Mutating a minibinder against a SixA phosphatase

The starting design is a 67-residue minibinder that lays its second helix across a SixA phosphatase family protein from Marinicella, flanked by contacts from its first helix and loops. Nothing here is measured: all structures and effects on binding are computed.

Target: MKSVHLIRHAKSSWDHPGLADRARPLSQRGHRDTRIMAHAMHEAGVVFDHVLCSVAQRAQLTIQGVAEHWPGRPIDWQLHESLYTFSASAIWSLVRALTDDQQVVFLVGHNPAFTDFVNQASAAGLANVPTCAYAHVSFTQATQWQEVVAGTAELAAFMKPKMFK

Starting binder: SRLRRIRRRGRRMFNYIRDNPGNFSPEDIGEYLYDFRYALENLTDDDNDFGPDEEDEEYDDDFDDDD

The two are predicted to dock like this:
């Protein structure tokens, strides 16, 4: 069994003229949502492990905010350039390259890559993965990351900030 | 109304992109166009990253005493 956990970055700020897209920080709502989702994921029994995060500032601030409000063990993450993408094909390539001694990966990244990945991997048919949402995609039949295939996963969990407000 | 807020956020987003040339790749813009289209189709602006956050103005826009 191989599990992919997805966290879409929280709402970014558009109040900083002159910043490149990847440098835009979170909005005030975005920061609040990281706190909400930290508690929601913890209450749902999420156990953070191997975390890869997009280099975009909004993604980094999202996992930082989750970690800041996380009641459990400290969360570590690695920055991964390929997660700064809107294409699901890059997500497929990344997960297929993971080492098989890891059964679980957490990805912090962007739409539409994440919405498309969930819907390609499973039959979930989500309309959207909203900002700061969490999704657990489980490849129940896969024993190797190279073998994960579209249409073979289950969406085991999905949560978004609006559910807890 | 939600449609009015969504249209205003989209306009502010496009103005921001126009006013910051070279700071957005075509790929970057694609993310926000996806969110904007989704918001228009579903009349919701709380599930997306396109354009400025309207939360600070929520009292003025959503208070039901206005015409």
């Amino acid at each position: 069994m191989k599990s992919v956990h997805l966290i879409r970055h929280a709402k970014s700020s558009w109040d900083h003229p002159g910043l490149a897209d990847r440098a835009r920080p979170l909005s005030q709502r975005g920061h609040r949502d990281t706190r909400i989702m930290a508690h929601a994921m913890h209450e749902a029994g999420v156990v953070f492990d191997h975390v890869l995060c997009s280099v975009a500032q909004r993604a980094q601030l999202t996992i930082q905010g989750v970690a800041e409000h996380w009641p459990g063990r400290p969360i570590d993450w690695q920055l991964h350039e390929s997660l700064y993408t809107f294409s699901a094909s890059a997500i497929w390539s990344l997960v297929r390259a993971l080492t098989d001694d890891q059964q679980v990966v957490f990805l912090v990244g962007h739409n539409p890559a994440f919405t498309d990945f969930v819907n390609q991997a499973s039959a979930a048919g989500l309309a959207n993965v909203p900002t700061c949402a969490y999704a657990h995609v489980s490849f129940t039949q896969a024993t190797q990351w190279q073998e994960v295939v579209a249409g073979t996963a289950e969406l085991a969990a999905f949560m978004k900030p609006k559910m807890f407000k | 109304s939600r449609l009015r807020r969504i249209r205003r956020r989209g306009r502010r987003m496009f103005n921001y992109i126009r006013d910051n040339p070279g700071n957005f790749s075509p790929e970057d813009i694609g993310e926000y166009l996806y969110d904007f289209r989704y918001a228009l189709e579903n009349l919701t602006d709380d599930d997306n990253d396109f354009g400025p956050d309207e939360e600070d103005e929520e009292y003025d826009d959503d208070f039901d005493d206005d015409d």

The binder's Glu31 and Asp35 pair with the target's Arg8, while its Tyr16, Phe24 and Tyr32 gather around the target's Trp14. Each design below mutates the running best, initially this binder.

Are Y32W and E55D likely to hurt the interaction? Yes, they are predicted to. In the second helix, Tyr32 hydrogen-bonds to the target's Asp21, Arg24 and Arg58, whereas tryptophan keeps only a contact with the target's Trp14. Position 55 makes no lasting contact either way, so the lost bonds are the likelier cause.

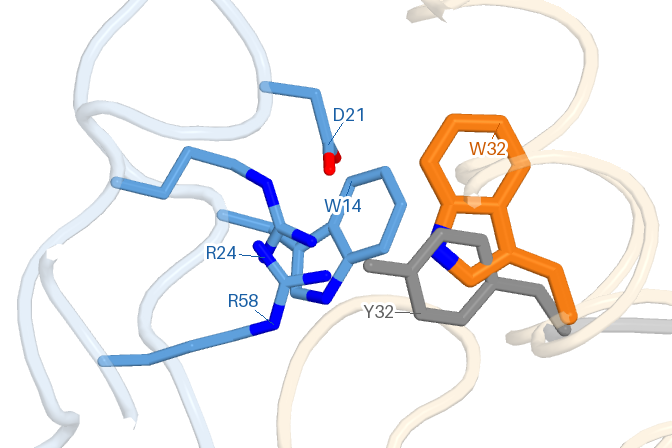
Y32W beside target Trp14, Asp21, Arg24 and Arg58, with the old side chain gray, the new one orange and target residues blue. Each close-up shows one of several predicted models, with close polar atoms joined by dashes; the text follows the consensus of the predictions, so the two can differ.

Should we worry about R9P, Y32F and P52D? Yes, binding is predicted to worsen. Phenylalanine lacks tyrosine's hydroxyl and loses the same hydrogen bonds. Proline removes a positive charge near the target's Lys11 and Arg29 but may strain the first helix, and Asp52 gives up a loop contact with the target's Trp14.

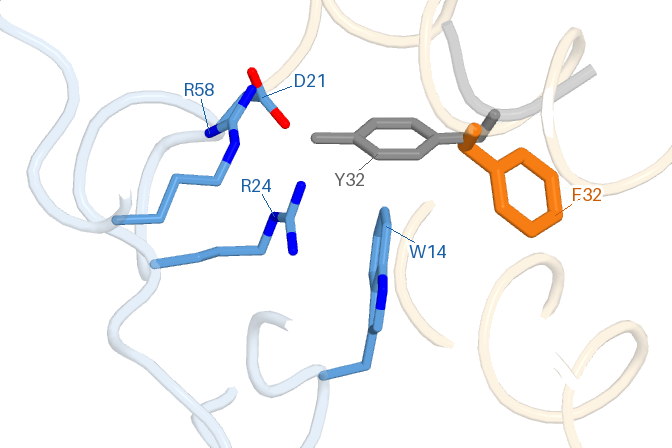
Y32F with target Trp14, Asp21, Arg24 and Arg58.

Do D28A and E31L bring a gain in affinity? No, predicted affinity falls. Leu31 touches the target's Phe86, Asn111 and Pro112 but cannot replace glutamate's salt bridges to Arg8 and Arg58. Ala28 loses a hydrogen bond to the target's Tyr84. This positively charged pocket seems to favor acids.

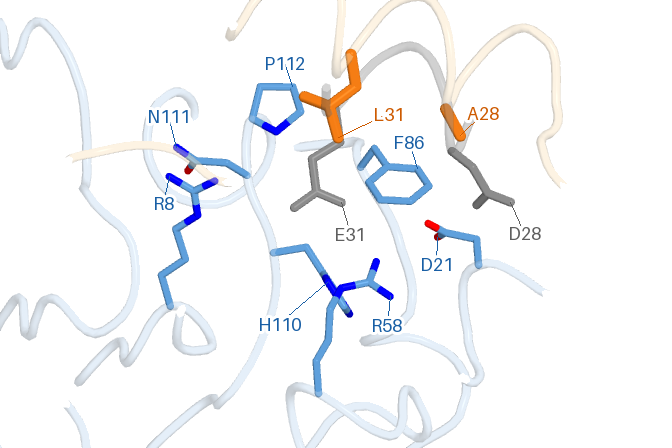
E31L and D28A with target Arg8, Asp21, Arg58 and Phe86.

Do E27M and Y34I loosen the binder's hold? Yes, the modelled hold is reduced. Both new side chains in the second helix keep their predecessors' partners, the target's Phe86 and Pro112 respectively, so the contacts do not explain the decline.

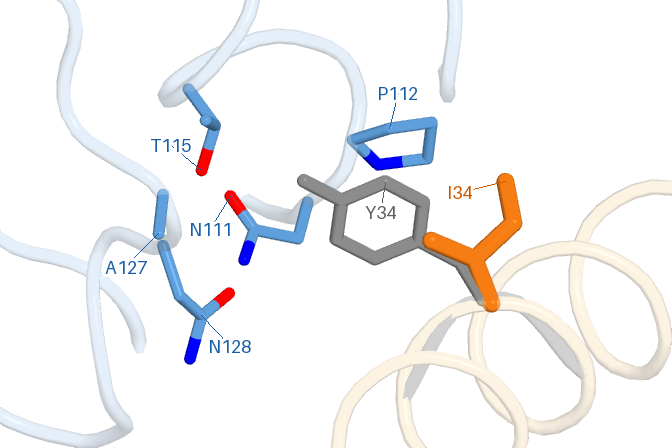
Y34I with target Asn111, Pro112 and Asn128.

Which binds more strongly, the design with D53G and E55K or the running best? The running best, by prediction. Glycine gives up the loop's salt bridge from Asp53 to the target's Arg29, and Lys55 finds no partner. Removing acids near a basic surface plausibly costs attraction.

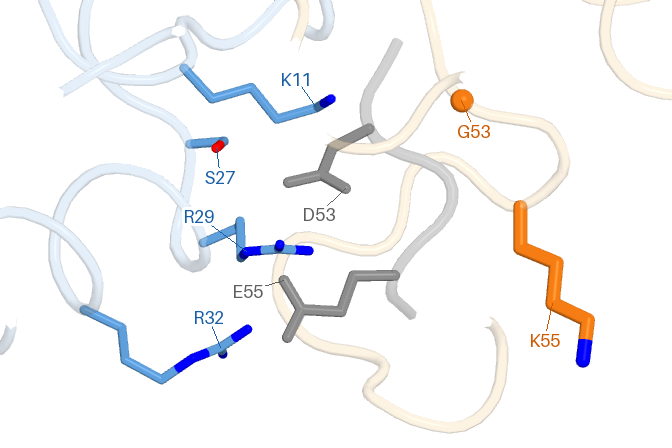
D53G and E55K with target Lys11, Ser27, Arg29 and Arg32.

Which way does affinity move with D28E and P52A? Predicted affinity stays about level, and neither mutation is kept. Glu28 preserves the charge and the hydrogen bond to the target's Tyr84 while also reaching Phe86. Ala52 only grazes the target's Trp14, where proline rested.

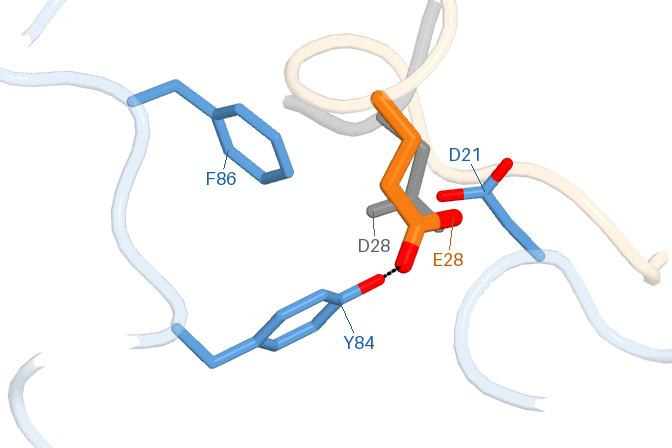
D28E with target Asp21, Tyr84 and Phe86.

Are G30A and Y34H likely to harm the interaction? No, they are predicted to help, and both are carried forward. Alanine meets the target's Phe86, which glycine did not, and generally suits a helix better. His34 retains the target's Pro112, adds Asn111 and hydrogen-bonds to Asn128. Either mutation could account for the gain.

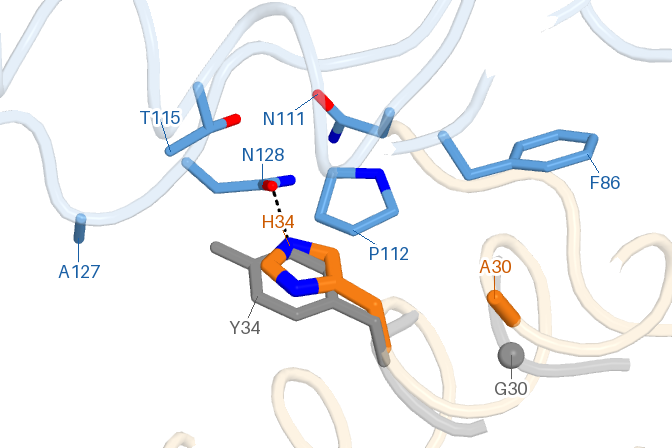
Y34H and G30A with target Phe86, Asn111, Pro112 and Asn128.

Are N23L and D53T cause for concern? Yes, predicted binding weakens. In the loop before the second helix, leucine still lies against the target's Leu19 and Ala20 but loses asparagine's hydrogen bond to the Gly18 backbone. Thr53 forfeits the salt bridge to the target's Arg29.

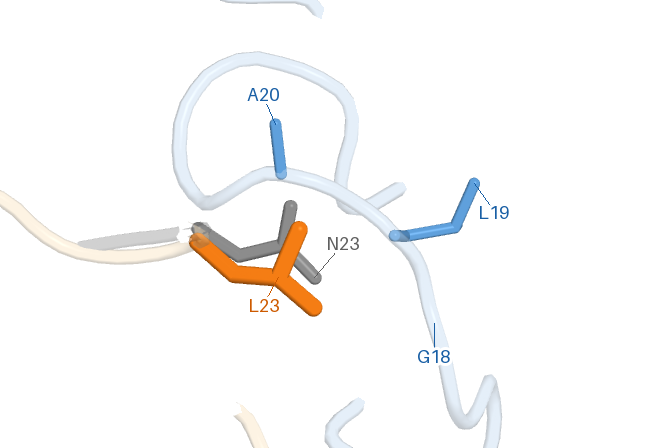
N23L with target Gly18, Leu19 and Ala20.

Do E27I and Y32R raise affinity? Yes, predicted affinity rises greatly, and this becomes the running best. Glu27 only brushed the target's Phe86, whereas nonpolar isoleucine nestles against Tyr84, Thr85 and Phe86. Arg32 stays against the target's Trp14, hydrogen-bonds to Ser12 and forms a salt bridge with Asp21, apparently tolerating the nearby Arg24 and Arg58. The two contributions cannot be separated.

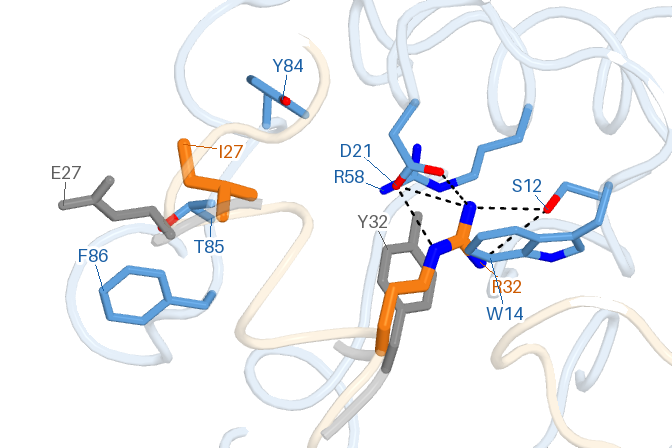
Y32R and E27I with target Ser12, Trp14, Asp21, Tyr84, Thr85 and Phe86.

Do R32F, N48E and D53W reduce the hold? Yes, the modelled hold is far weaker, and the binder shifts position. Phe32 keeps none of arginine's contacts, including the salt bridge to the target's Asp21. Glu48 and Trp53 bond to the target's Lys11 through their backbones, but Asp53's salt bridge, lately to that lysine, is gone.

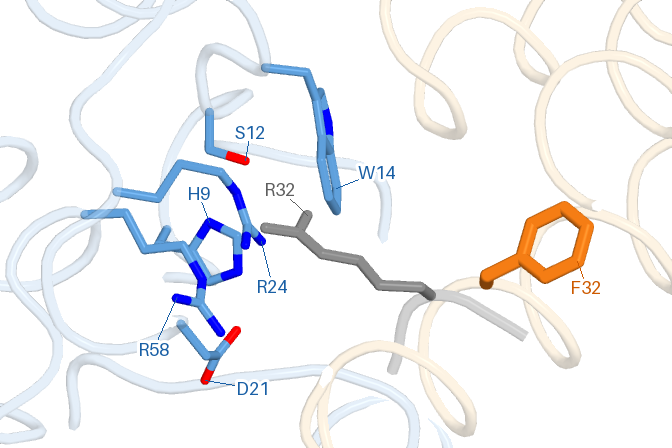
R32F with target Ser12, Trp14, Asp21 and Arg58.

How does the design with D45N and F50R rank against the running best? It is predicted to bind less strongly. These loop positions lose faint contacts with the target's Lys11 and Trp14, respectively, and the binder moves. Such small losses explain little, though a less negative loop may suit the basic surface poorly.

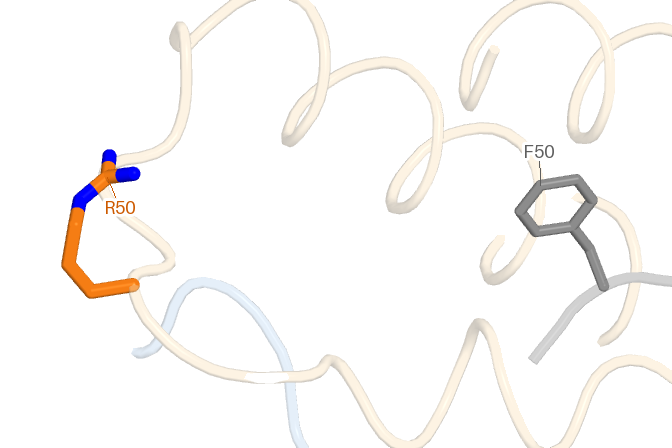
F50R, with the old binder laid onto the new pose and no target residue near enough to draw.

Where does affinity go with D47H and D49S? Downward, in the prediction. His47 keeps a backbone bond to the target's Thr131 but loses the salt bridge to Arg29. The shorter Ser49 drops aspartate's hydrogen bonds to the target's Ser12 and Trp14, probably loosening the loop further.

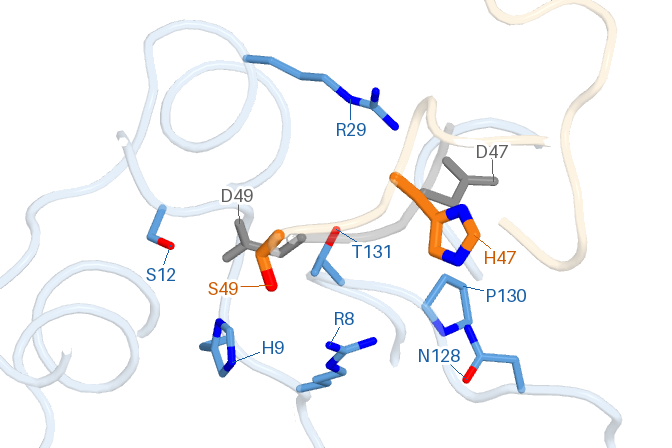
D49S and D47H with target Ser12, Arg29, Pro130 and Thr131.

Would I27L, Y38S and D46G hurt the interaction? Yes, the predicted loss is large. Leu27 keeps isoleucine's partners and adds the target's His110. However, the small Ser38 loses the target's Ala127, and Gly46 loses a salt bridge to Lys162, so leucine itself may not be responsible.

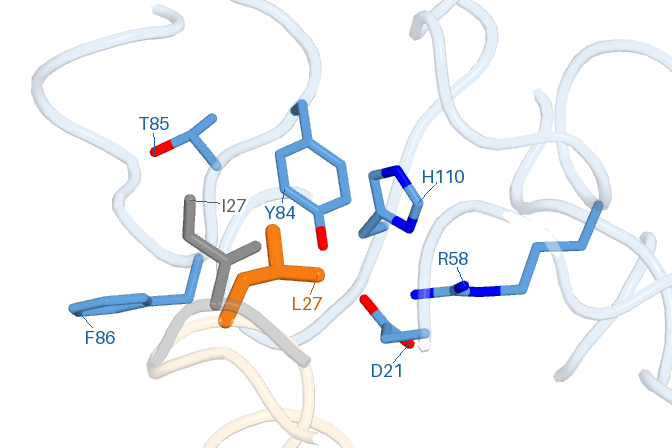
I27L with target Tyr84, Thr85, Phe86 and His110.

Should we worry about Y16L, P26E and N48T? No, they are predicted to enhance binding, and all are carried forward. In the first helix, Leu16 stays against the target's Trp14 and Pro17 while shedding tyrosine's hydrogen bonds to the target backbone. Glu26 meets the target's Phe86 more fully than proline did, and Thr48 keeps a backbone bond to Lys11. These modest changes do not clearly explain the gain.

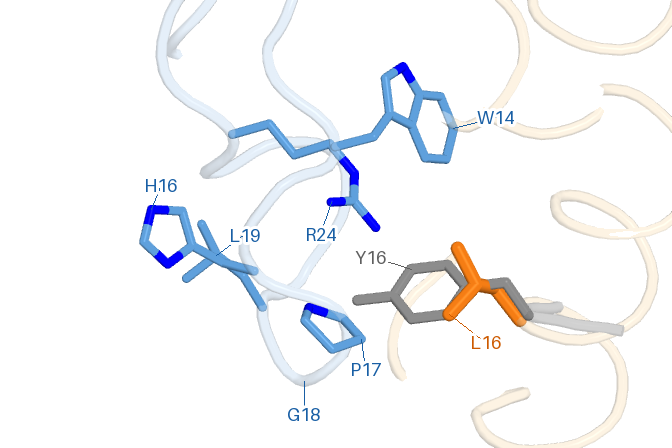
Y16L with target Trp14, His16, Pro17 and Gly18.

Are N23L and I27S affinity-raising mutations? No, they lower computed affinity. Leu23 again lacks the hydrogen bond to the target's Gly18. Ser27 bonds to the backbone of the target's Phe86 but loses Tyr84, probably offering this aromatic patch too little nonpolar surface.

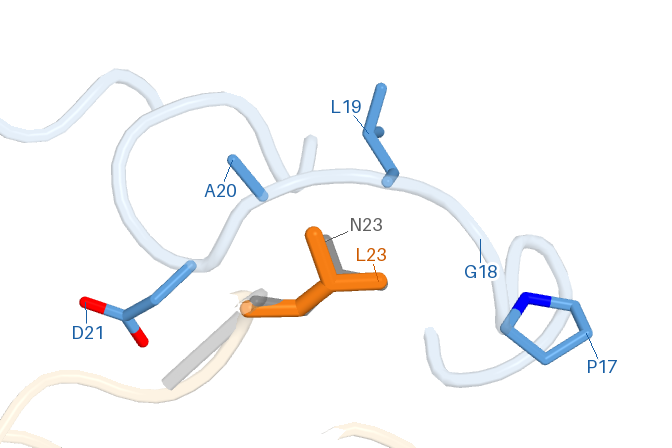
N23L with target Gly18, Leu19, Ala20 and Asp21.

Do L16E and E31P weaken the hold? Yes, the predicted hold drops sharply. Glu16 gains a salt bridge to the target's Arg24 but leaves Pro17. Pro31 loses salt bridges to the target's Arg8 and Arg58 and hydrogen bonds to His9, His110 and Asn111, and it may distort the second helix.

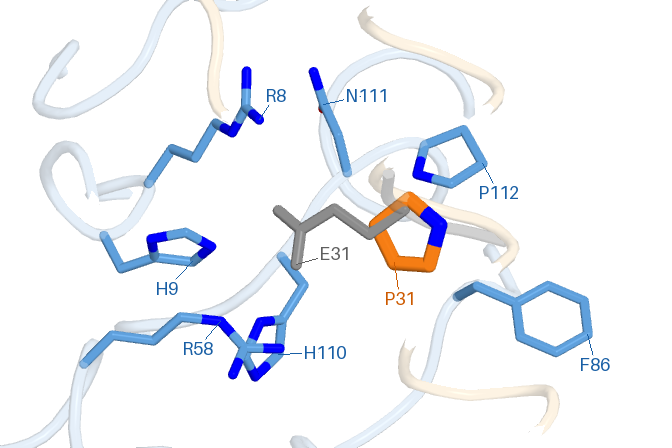
E31P with target Arg8, His9, Arg58, His110 and Asn111.

Which binds better, the design with D28N and D53A or the running best? The running best, by a wide predicted margin. Neutral Asn28 loses the salt bridge to the target's Arg58 and the hydrogen bond to Tyr84. Asp53 was by now only skimming the target's Lys11, so position 28 seems the likelier cause.

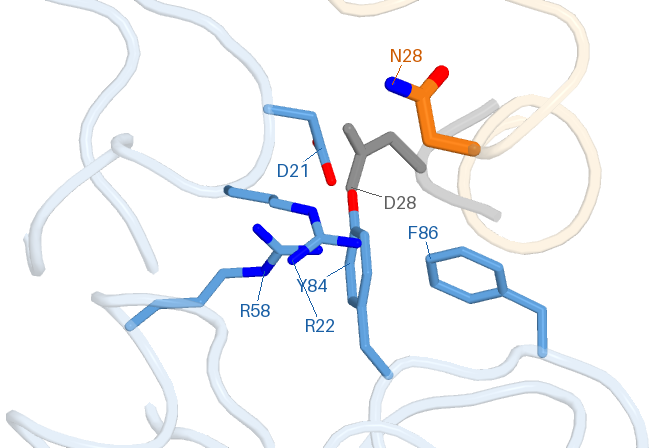
D28N with target Asp21, Arg58 and Tyr84.

Which direction does affinity take with R32N, D47V and F50Y? Predicted affinity falls steeply. Asn32 is polar but apparently too short to pair with the target's Asp21, and keeps only Trp14. Val47 loses the links to the target's Arg29 and Thr131, while Tyr50 merely trades one faint contact for another.

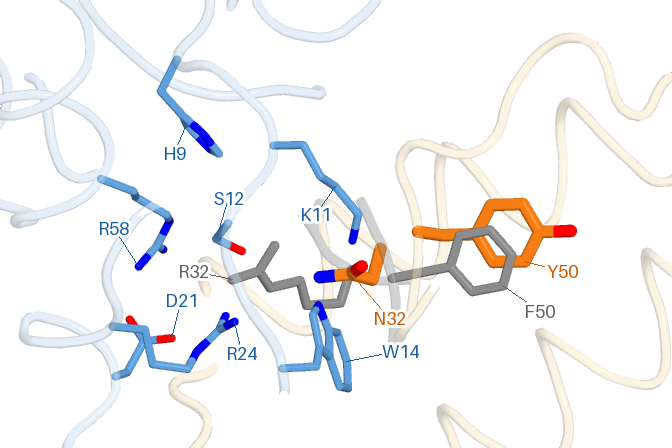
R32N and F50Y with target Lys11, Ser12, Trp14 and Asp21.

The best design overall carries Y16L, P26E, E27I, G30A, Y32R, Y34H and N48T. It is predicted to bind far better than the start, with a confidently modelled interface.

Final binder: SRLRRIRRRGRRMFNLIRDNPGNFSEIDIAERLHDFRYALENLTDDDTDFGPDEEDEEYDDDFDDDD

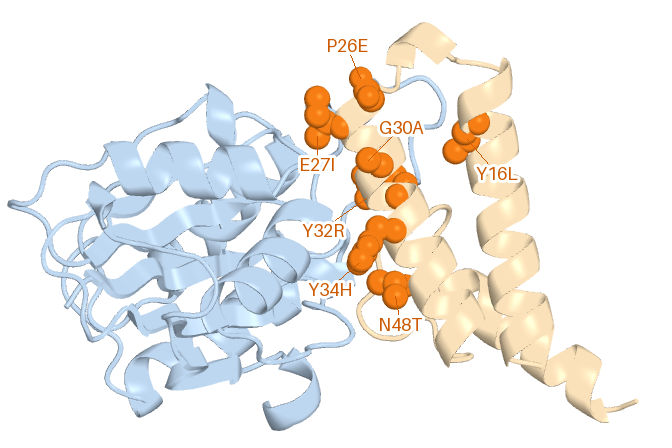
The final complex, with the target pale blue, the binder pale orange and side chains that differ from the start as orange spheres.

What does this target want? Since the mutations come in groups, single-position lessons are inferences. The predictions favor a second helix with acids at 28 and 31, facing the target's Arg58, Tyr84 and Arg8, and a long, polar-tipped side chain at 32, preferably arginine, reaching the target's Asp21. Around that core they favor binder Ile27 and Ala30 against the target's Phe86, His34 beside its Asn128, and Leu16 against its Trp14 and Pro17.

In the binder's loops, the predictions favor Asn23 for its bond to the target backbone and aspartates at 46, 47 and 49 for the target's Lys162, Arg29 and Ser12. They disfavor designs that neutralize these acids or those at 28 and 31, put proline at 31, shrink residue 27 or 38 to serine, or give position 32 phenylalanine, tryptophan or a short side chain.